Our target was an acylphosphatase from Chloroflexota, a small enzyme that hydrolyses acyl phosphates.

Here is its sequence, possibly one domain of the protein: MTPNSELAAVRAVVQGRVQGVFFRASVCWRARELALSGYVRNLPGGEAVEVRAEGERNRLEQLVNYLHKGPPAARVKRVETDWSGHTGEYTGFNIRY

We began with this 63-residue minibinder: QQNKSKQSKILLAILKQLKDKAKQIMKEYKKVPKEGSPKKKQLKKDLKDIRQDYREVKKFLLA

In silico complex, binder last:
Amino acid sequence: MTPNSELAAVRAVVQGRVQGVFFRASVCWRARELALSGYVRNLPGGEAVEVRAEGERNRLEQLVNYLHKGPPAARVKRVETDWSGHTGEYTGFNIRY
Amino acid sequence: QQNKSKQSKILLAILKQLKDKAKQIMKEYKKVPKEGSPKKKQLKKDLKDIRQDYREVKKFLLA
């Protein structure tokens, strides 16, 4: 058993120019490619997005790496992450409103 | 860019889900009787937000 194959959860808050720039859809797209579950949503104030994701730790790390980049129109200033144990509470990955 | 077939399938599924969610939100909006209520205002905001995501995905797929 390797640490990177274990199930985990992550909450990420992405700050910057990340609303109205394809960010939520691109995160949803990437997370589904990685077979992760969870959601992405806009936070109030217009400059932040919350991501909650669960799945294999290695794949979660790939998603977090993507969050630092985002799609071409995005300008990511910071990504703050909080790691935790897998809960199994999500079915699929969706944009939450 | 030329990896469109895989990307298109996932993005088309997202597009369909956004369309279906917008229909659901519109139905809820019509059921709330009081214009200007907090619930009706929130549903209108949600619908606008969903439609923006839909436009962004569609623009990417057509590019």

The site ran along a target helix bearing Arg24, Ala25, Cys28, Trp29, Arg32 and Glu33. Around it lay the loop residues Gly20, Val21, Phe22 and Tyr97 and the strand residues Asn42, Asn94 and Ile95. The binder met this surface with two helices.

A script chose the mutations, and each mutant was compared with the best design so far, which I'll call the parent sequence. All structures were predicted by computer, and all outcomes were calculated from their interfaces rather than measured.

The first mutant paired A13L with L18N in the binder's first helix. Ala13 only grazed the target's Arg32, while Leu18 rested against its Tyr97. Against the parent sequence, the pair likely lost on binding, and by a wide margin. The binder could no longer be placed with confidence. A polar asparagine may have spoiled a hydrophobic contact, but the two mutations weren't tested separately.

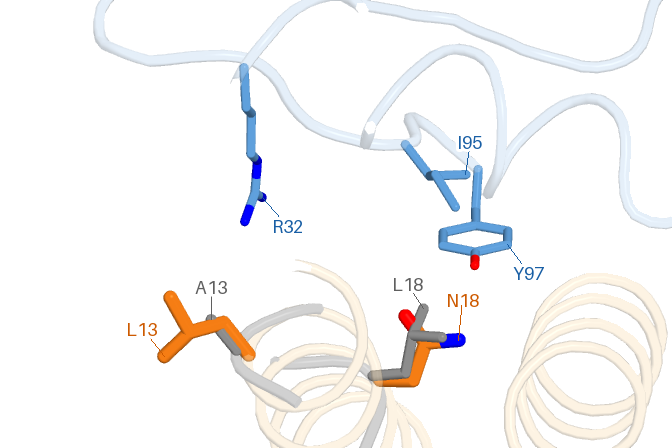
L18N and A13L, with old side chains in gray, new ones in orange, and the target's Arg32, Ile95 and Tyr97 in blue. Throughout, dashed lines are the polar contacts of just the one model drawn; the description keeps to bonds found in a majority of the models.

In the binder's second helix, I50M replaced an isoleucine that leaned on the target's Tyr97. With this mutation, the binder was predicted to end up binding about as well as before. Methionine touched the same ring, so one sizeable hydrophobic side chain apparently stood in for another. Ile50 stayed.

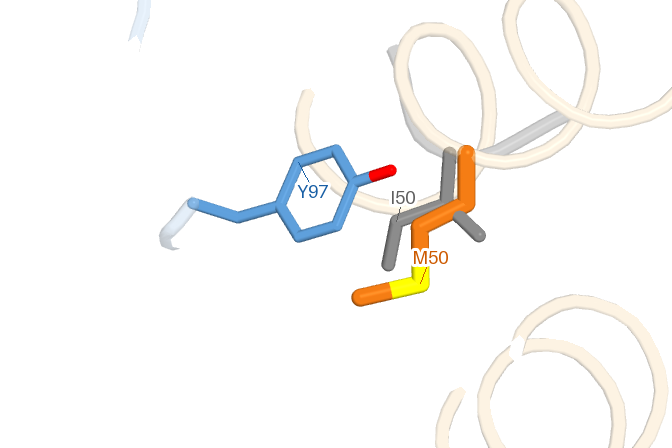
I50M beside the target's Tyr97.

Next door, D49L changed an aspartate that formed a salt bridge with the target's Arg24 and touched its Tyr97. The calculation placed this mutant far below the parent sequence. Leucine kept the tyrosine contact, and the binder's Val57 reached the target's Phe22, but the salt bridge was gone. Taking a negative partner away from the arginine probably accounted for the cost.

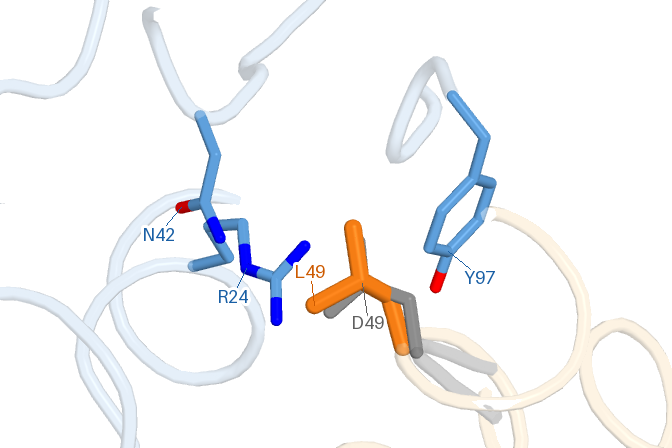
D49L with the target's Arg24, Asn42 and Tyr97.

L18I swapped the binder's leucine on the target's Tyr97 for its isomer. When we introduced it, what we saw was looser predicted binding. Isoleucine only brushed the target's Ile95 and Tyr97. It branches closer to the backbone than leucine does, and that shape seemed to reach the ring less well.

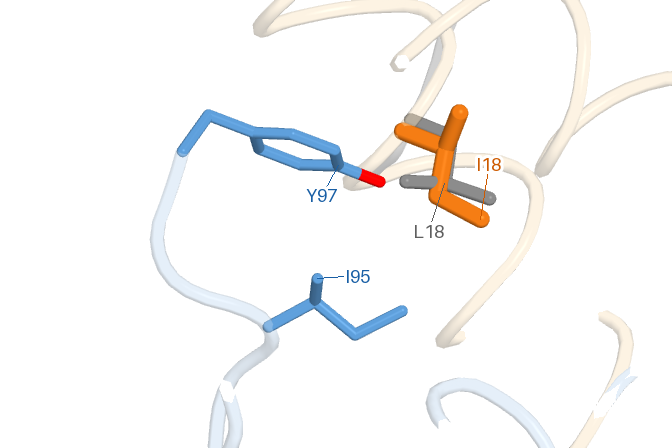
L18I with the target's Ile95 and Tyr97.

S8M and D46A came together, one in each binder helix. Ser8 had no consistent contact with the target, and Asp46 just skimmed its Tyr97. Against the parent sequence, this mutant likely won on binding. The new side chains touched no more than the old ones, but the binder's Gln7 now lay against the target's Glu33, hydrogen bonded to it, and bonded through its own backbone to the target's Trp29. Methionine and alanine both favor helices, which may have helped, though neither could be credited alone. Both were carried forward.

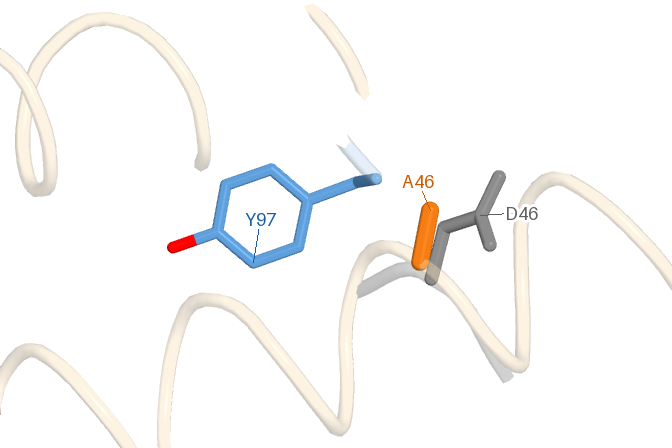
D46A near the target's Tyr97.

On that new parent sequence, Q7M replaced the very glutamine that touched and hydrogen bonded to the target's Trp29 and Glu33. In the model, the binder ended up binding much as before. Methionine lay against Trp29 but gave up Glu33 and the hydrogen bonds. Either those bonds were worth little or hydrophobic contact made up for them. Gln7 was retained.

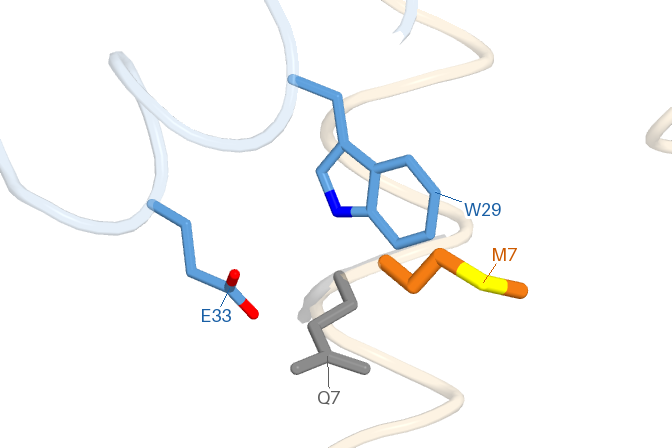
Q7M with the target's Trp29 and Glu33.

E56K and F60P altered the far end of the binder's second helix. Glu56 touched the target's Gly20 and Phe22 and hydrogen bonded to the latter's backbone, while Phe60 sat against the target's Phe22 and Trp29. Computed binding put the pair far below the parent sequence, and no reliable arrangement of the complex emerged. Proline could have broken the helix and removed aromatic packing, and lysine could have repelled the target's Arg24.

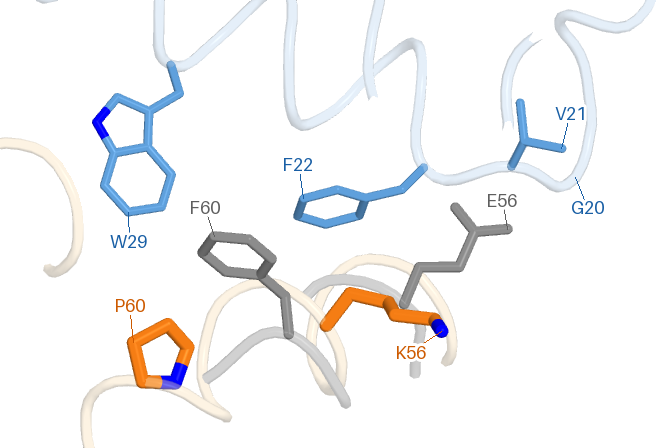
E56K and F60P with the target's Gly20, Val21, Phe22 and Trp29.

Near the binder's amino terminus, N3R replaced an asparagine with no lasting target contact. With arginine introduced, predicted binding held steady. The longer side chain found no regular partner either, presumably why it made so little difference, and it wasn't kept.

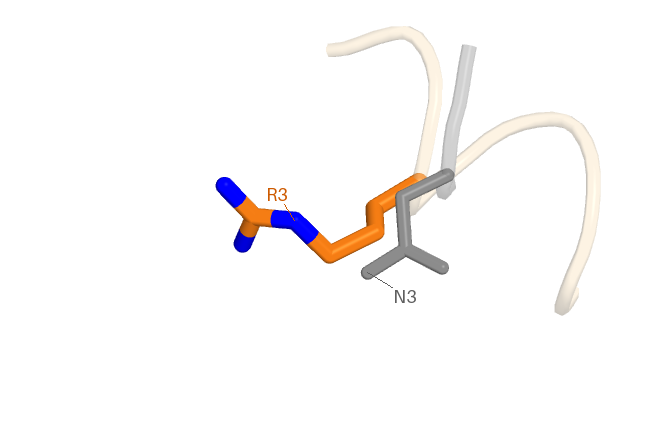
N3R, with no target residue close enough to be drawn.

I10V and F60V shrank a side chain in each binder helix. Ile10 had nestled among the target's Trp29, Arg32 and Glu33, and Phe60 had spanned its Phe22 and Trp29. Against the parent sequence, this mutant likely lost heavily on binding. Val10 fell short of Glu33, Val60 fell short of Trp29, and the binder's Gln7 lost its hydrogen bonds and its contact with Glu33. The valines probably left this patch underfilled, though I can't divide the cost between them.

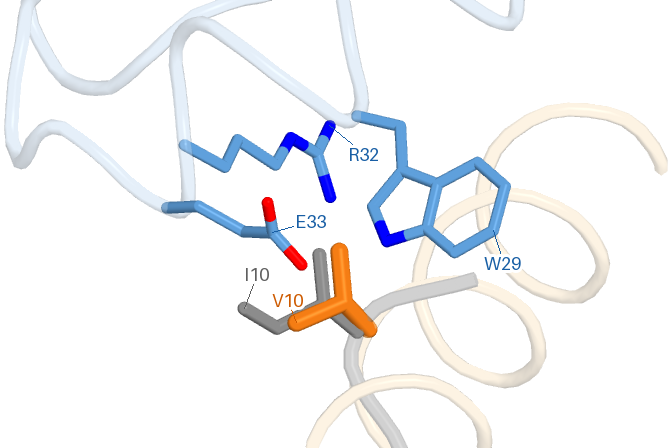
I10V with the target's Trp29, Arg32 and Glu33.

I14P changed the middle of the binder's first helix, where isoleucine fitted against the target's Cys28, Trp29 and Arg32. Here the binder ended up with far worse predicted binding and no dependable position on the target. Proline lacks the amide hydrogen a helix needs, so it plausibly distorted the helix as well as removing a well-seated side chain.

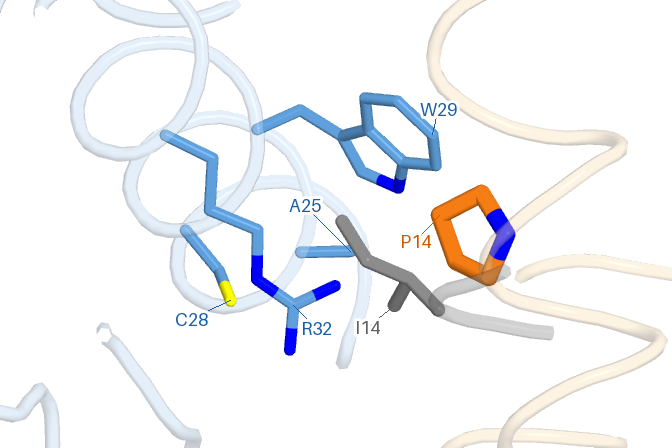
I14P with the target's Ala25, Cys28, Trp29 and Arg32.

E56R reversed the charge of the binder glutamate that lay on the target's Gly20 and Phe22 and bonded to that loop's backbone. The calculation placed it far below the parent sequence. Arginine still touched both residues, but it lost the hydrogen bond and brought positive charge close to the target's Arg24, both likely penalties. Elsewhere, the binder's Gln17 gained a hydrogen bond to the target's Asn94, while the binder's Gln7 lost some of its contacts.

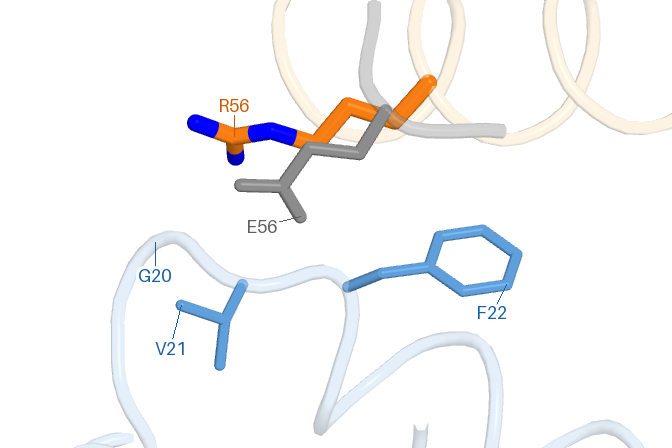
E56R with the target's Gly20, Val21 and Phe22.

L18I then appeared alongside Q52Y. The binder's Leu18 rested on the target's Tyr97, whereas Gln52 had no settled partner. When both went in, we saw much looser predicted binding. Ile18 shifted to the target's Ile95, and Tyr52 touched the target's Gly20 and hydrogen bonded to its backbone, while the binder's Glu56 lost touch with that glycine. Among other shifts, the binder's Gln17 traded its bond to the target's Arg32 for one to the Ile95 backbone. New contacts seemed to come at the expense of established ones, and L18I had already been unfavorable alone.

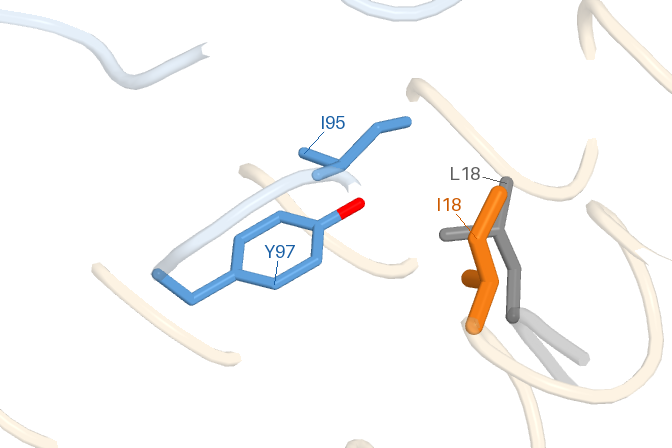
L18I beside the target's Ile95 and Tyr97.

I50A trimmed the binder isoleucine lying against the target's Tyr97 to a methyl group. Against the parent sequence, it likely won on binding. Alanine still touched the tyrosine, so the contacts alone didn't explain the gain. Since methionine had tied with isoleucine, one reading was that a small side chain let the ring settle more comfortably than either large one. I50A joined S8M and D46A in the parent sequence.

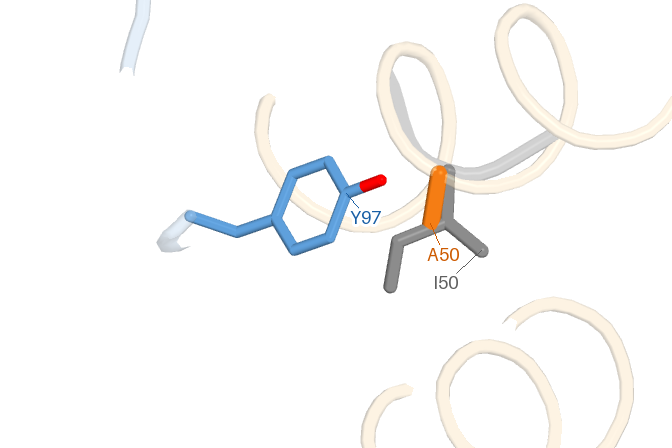
I50A beside the target's Tyr97.

The next mutant combined Q7M with Q52E. The binder's Gln7 hydrogen bonded to the target's Trp29 and Glu33, and Gln52 still had no regular contact. Computed binding put it level with the parent sequence. Met7 kept only its packing against Trp29, Glu52 formed a salt bridge with the target's Arg24, and the binder's Val57 lost contact with the target's Phe22. Perhaps an arginine that already had an acidic partner gained little from another. Neither mutation was kept.

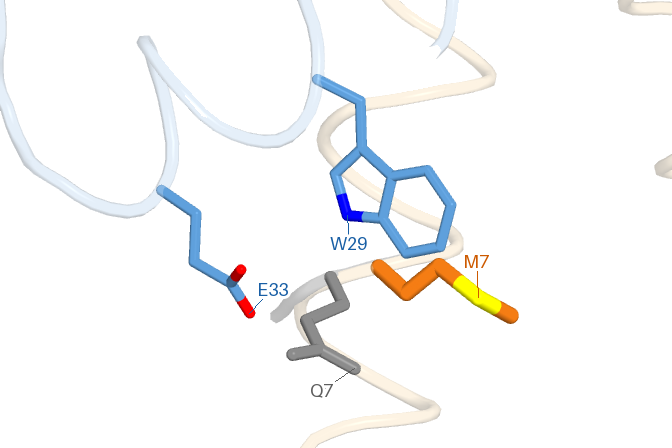
Q7M beside the target's Trp29 and Glu33.

I10A came with D53E. The binder's Ile10 contacted the target's Trp29, Arg32 and Glu33, while Asp53 formed a salt bridge with the target's Arg24 and both touched and hydrogen bonded to its Tyr97. On introducing the pair, we saw far looser predicted binding, with no trustworthy placement of the binder. Alanine may have left a hollow, and glutamate's extra carbon may have misaligned the acid between its partners. Either could have been responsible.

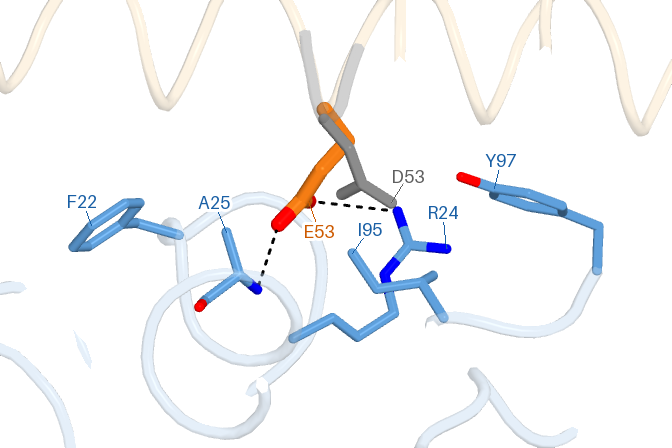
D53E with the target's Phe22, Arg24, Ala25, Ile95 and Tyr97.

N3R and Q7M were then combined, replacing the binder's unengaged asparagine and the glutamine bonded to the target's Trp29 and Glu33. Against the parent sequence, they likely tied on binding. This time Arg3 formed a salt bridge with Glu33, but it also approached the target's Arg30, so attraction and repulsion may have cancelled. Met7 touched only Trp29, and the binder's Val57 slipped off the target's Phe22. The parent sequence stood.

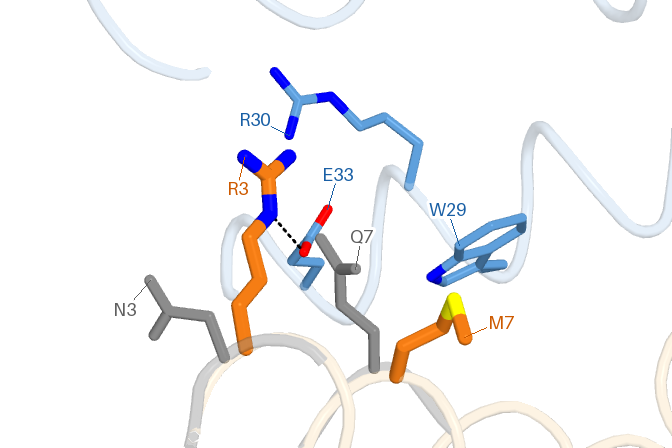
Q7M and N3R with the target's Trp29, Arg30 and Glu33.

Another mutant paired Q7M, at that same contact with the target's Trp29 and Glu33, with M26K, where the binder's methionine had no stable target contact. The binder ended up with about the same expected affinity. Met7 again lay on Trp29 without hydrogen bonding, and Lys26 stayed out of the interface, which probably explained why its charge was tolerated. Neither was adopted.

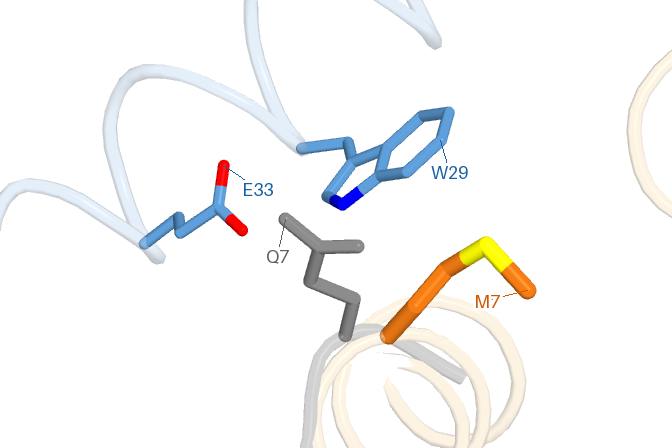
Q7M near the target's Trp29 and Glu33.

Q7M was also tried alone, now with I50A in place and the glutamine still bonded to the target's Trp29 and Glu33. The calculation placed it level with the parent sequence, which went unchanged. Packing against Trp29 was once more what survived, suggesting that this position could do without its hydrogen bonds.

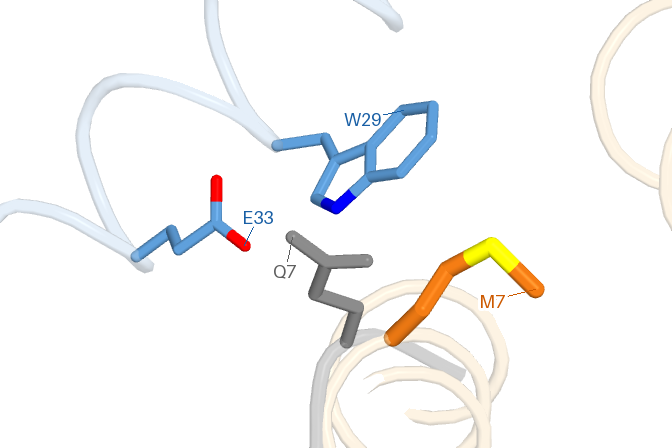
Q7M and the target's Trp29 and Glu33.

E56I put a hydrophobic side chain where the binder's glutamate touched the target's Gly20 and Phe22 and bonded to the Phe22 backbone. When we introduced it, we saw looser predicted binding. Isoleucine preserved the packing but couldn't make the hydrogen bond. The loss was milder than with arginine, consistent with one cost for removing the acid and its bond and another for adding positive charge.

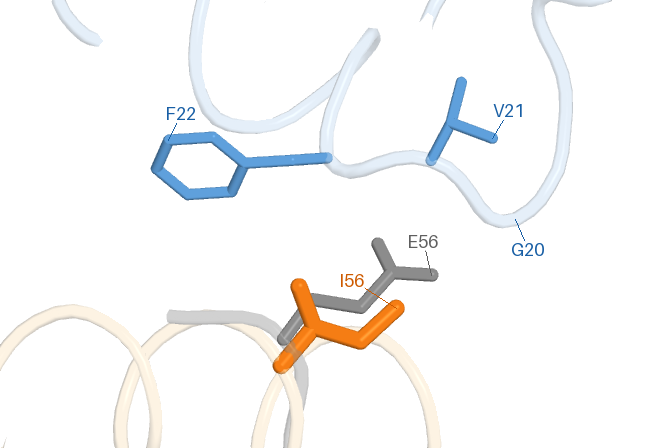
E56I with the target's Gly20, Val21 and Phe22.

The best design therefore carried S8M, D46A and I50A. Its interface was modelled with confidence, and its predicted binding was far better than that of the starting design.

Here is its sequence: QQNKSKQMKILLAILKQLKDKAKQIMKEYKKVPKEGSPKKKQLKKALKDARQDYREVKKFLLA

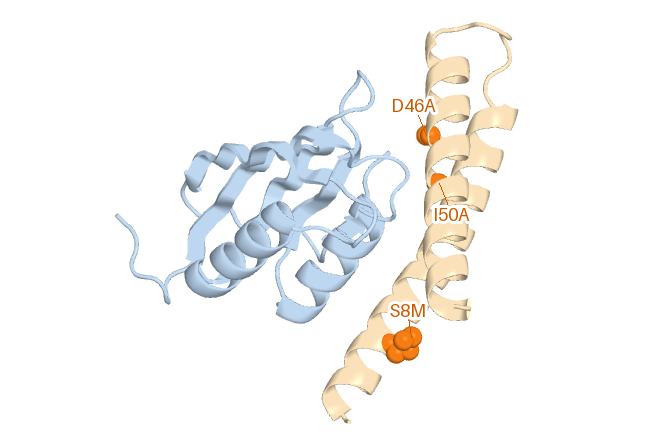
The whole final complex, with the target in pale blue, the binder in pale orange, and the side chains changed by S8M, D46A and I50A as orange spheres.

So what does this target want from a binder? The predictions favor two unbroken helices with substantial hydrophobic side chains around the target's Trp29. Here the binder supplied Ile10, Leu11 and Ile14, along with Phe60, which also joined Val57 against the target's Phe22. Mutants that shrank Ile10 or Phe60 or introduced proline fared badly, although most carried a second mutation.

Around the target's Tyr97, the predictions favor a particular fit: leucine over isoleucine at binder position 18, and alanine over bulkier residues at 50. The binder's Ala46 also lay against that ring in the end, but its benefit was seen only together with Met8.

Near the target's Arg24 and the adjoining loop, they favor acidic binder residues. Asp53 linked the target's Arg24 and Tyr97, though it was never changed alone, and Glu56 held the backbone of the target's Phe22. Asp49 was strongly preferred to leucine, even though its salt bridge was absent from the final model. Binder positions 3, 7 and 26 tolerated what was tried, and extra salt bridges brought no evident gain. What the predictions discourage is proline within the helices, thinner packing around the target's Trp29, and hydrophobic or positive replacements for the acids near its Arg24.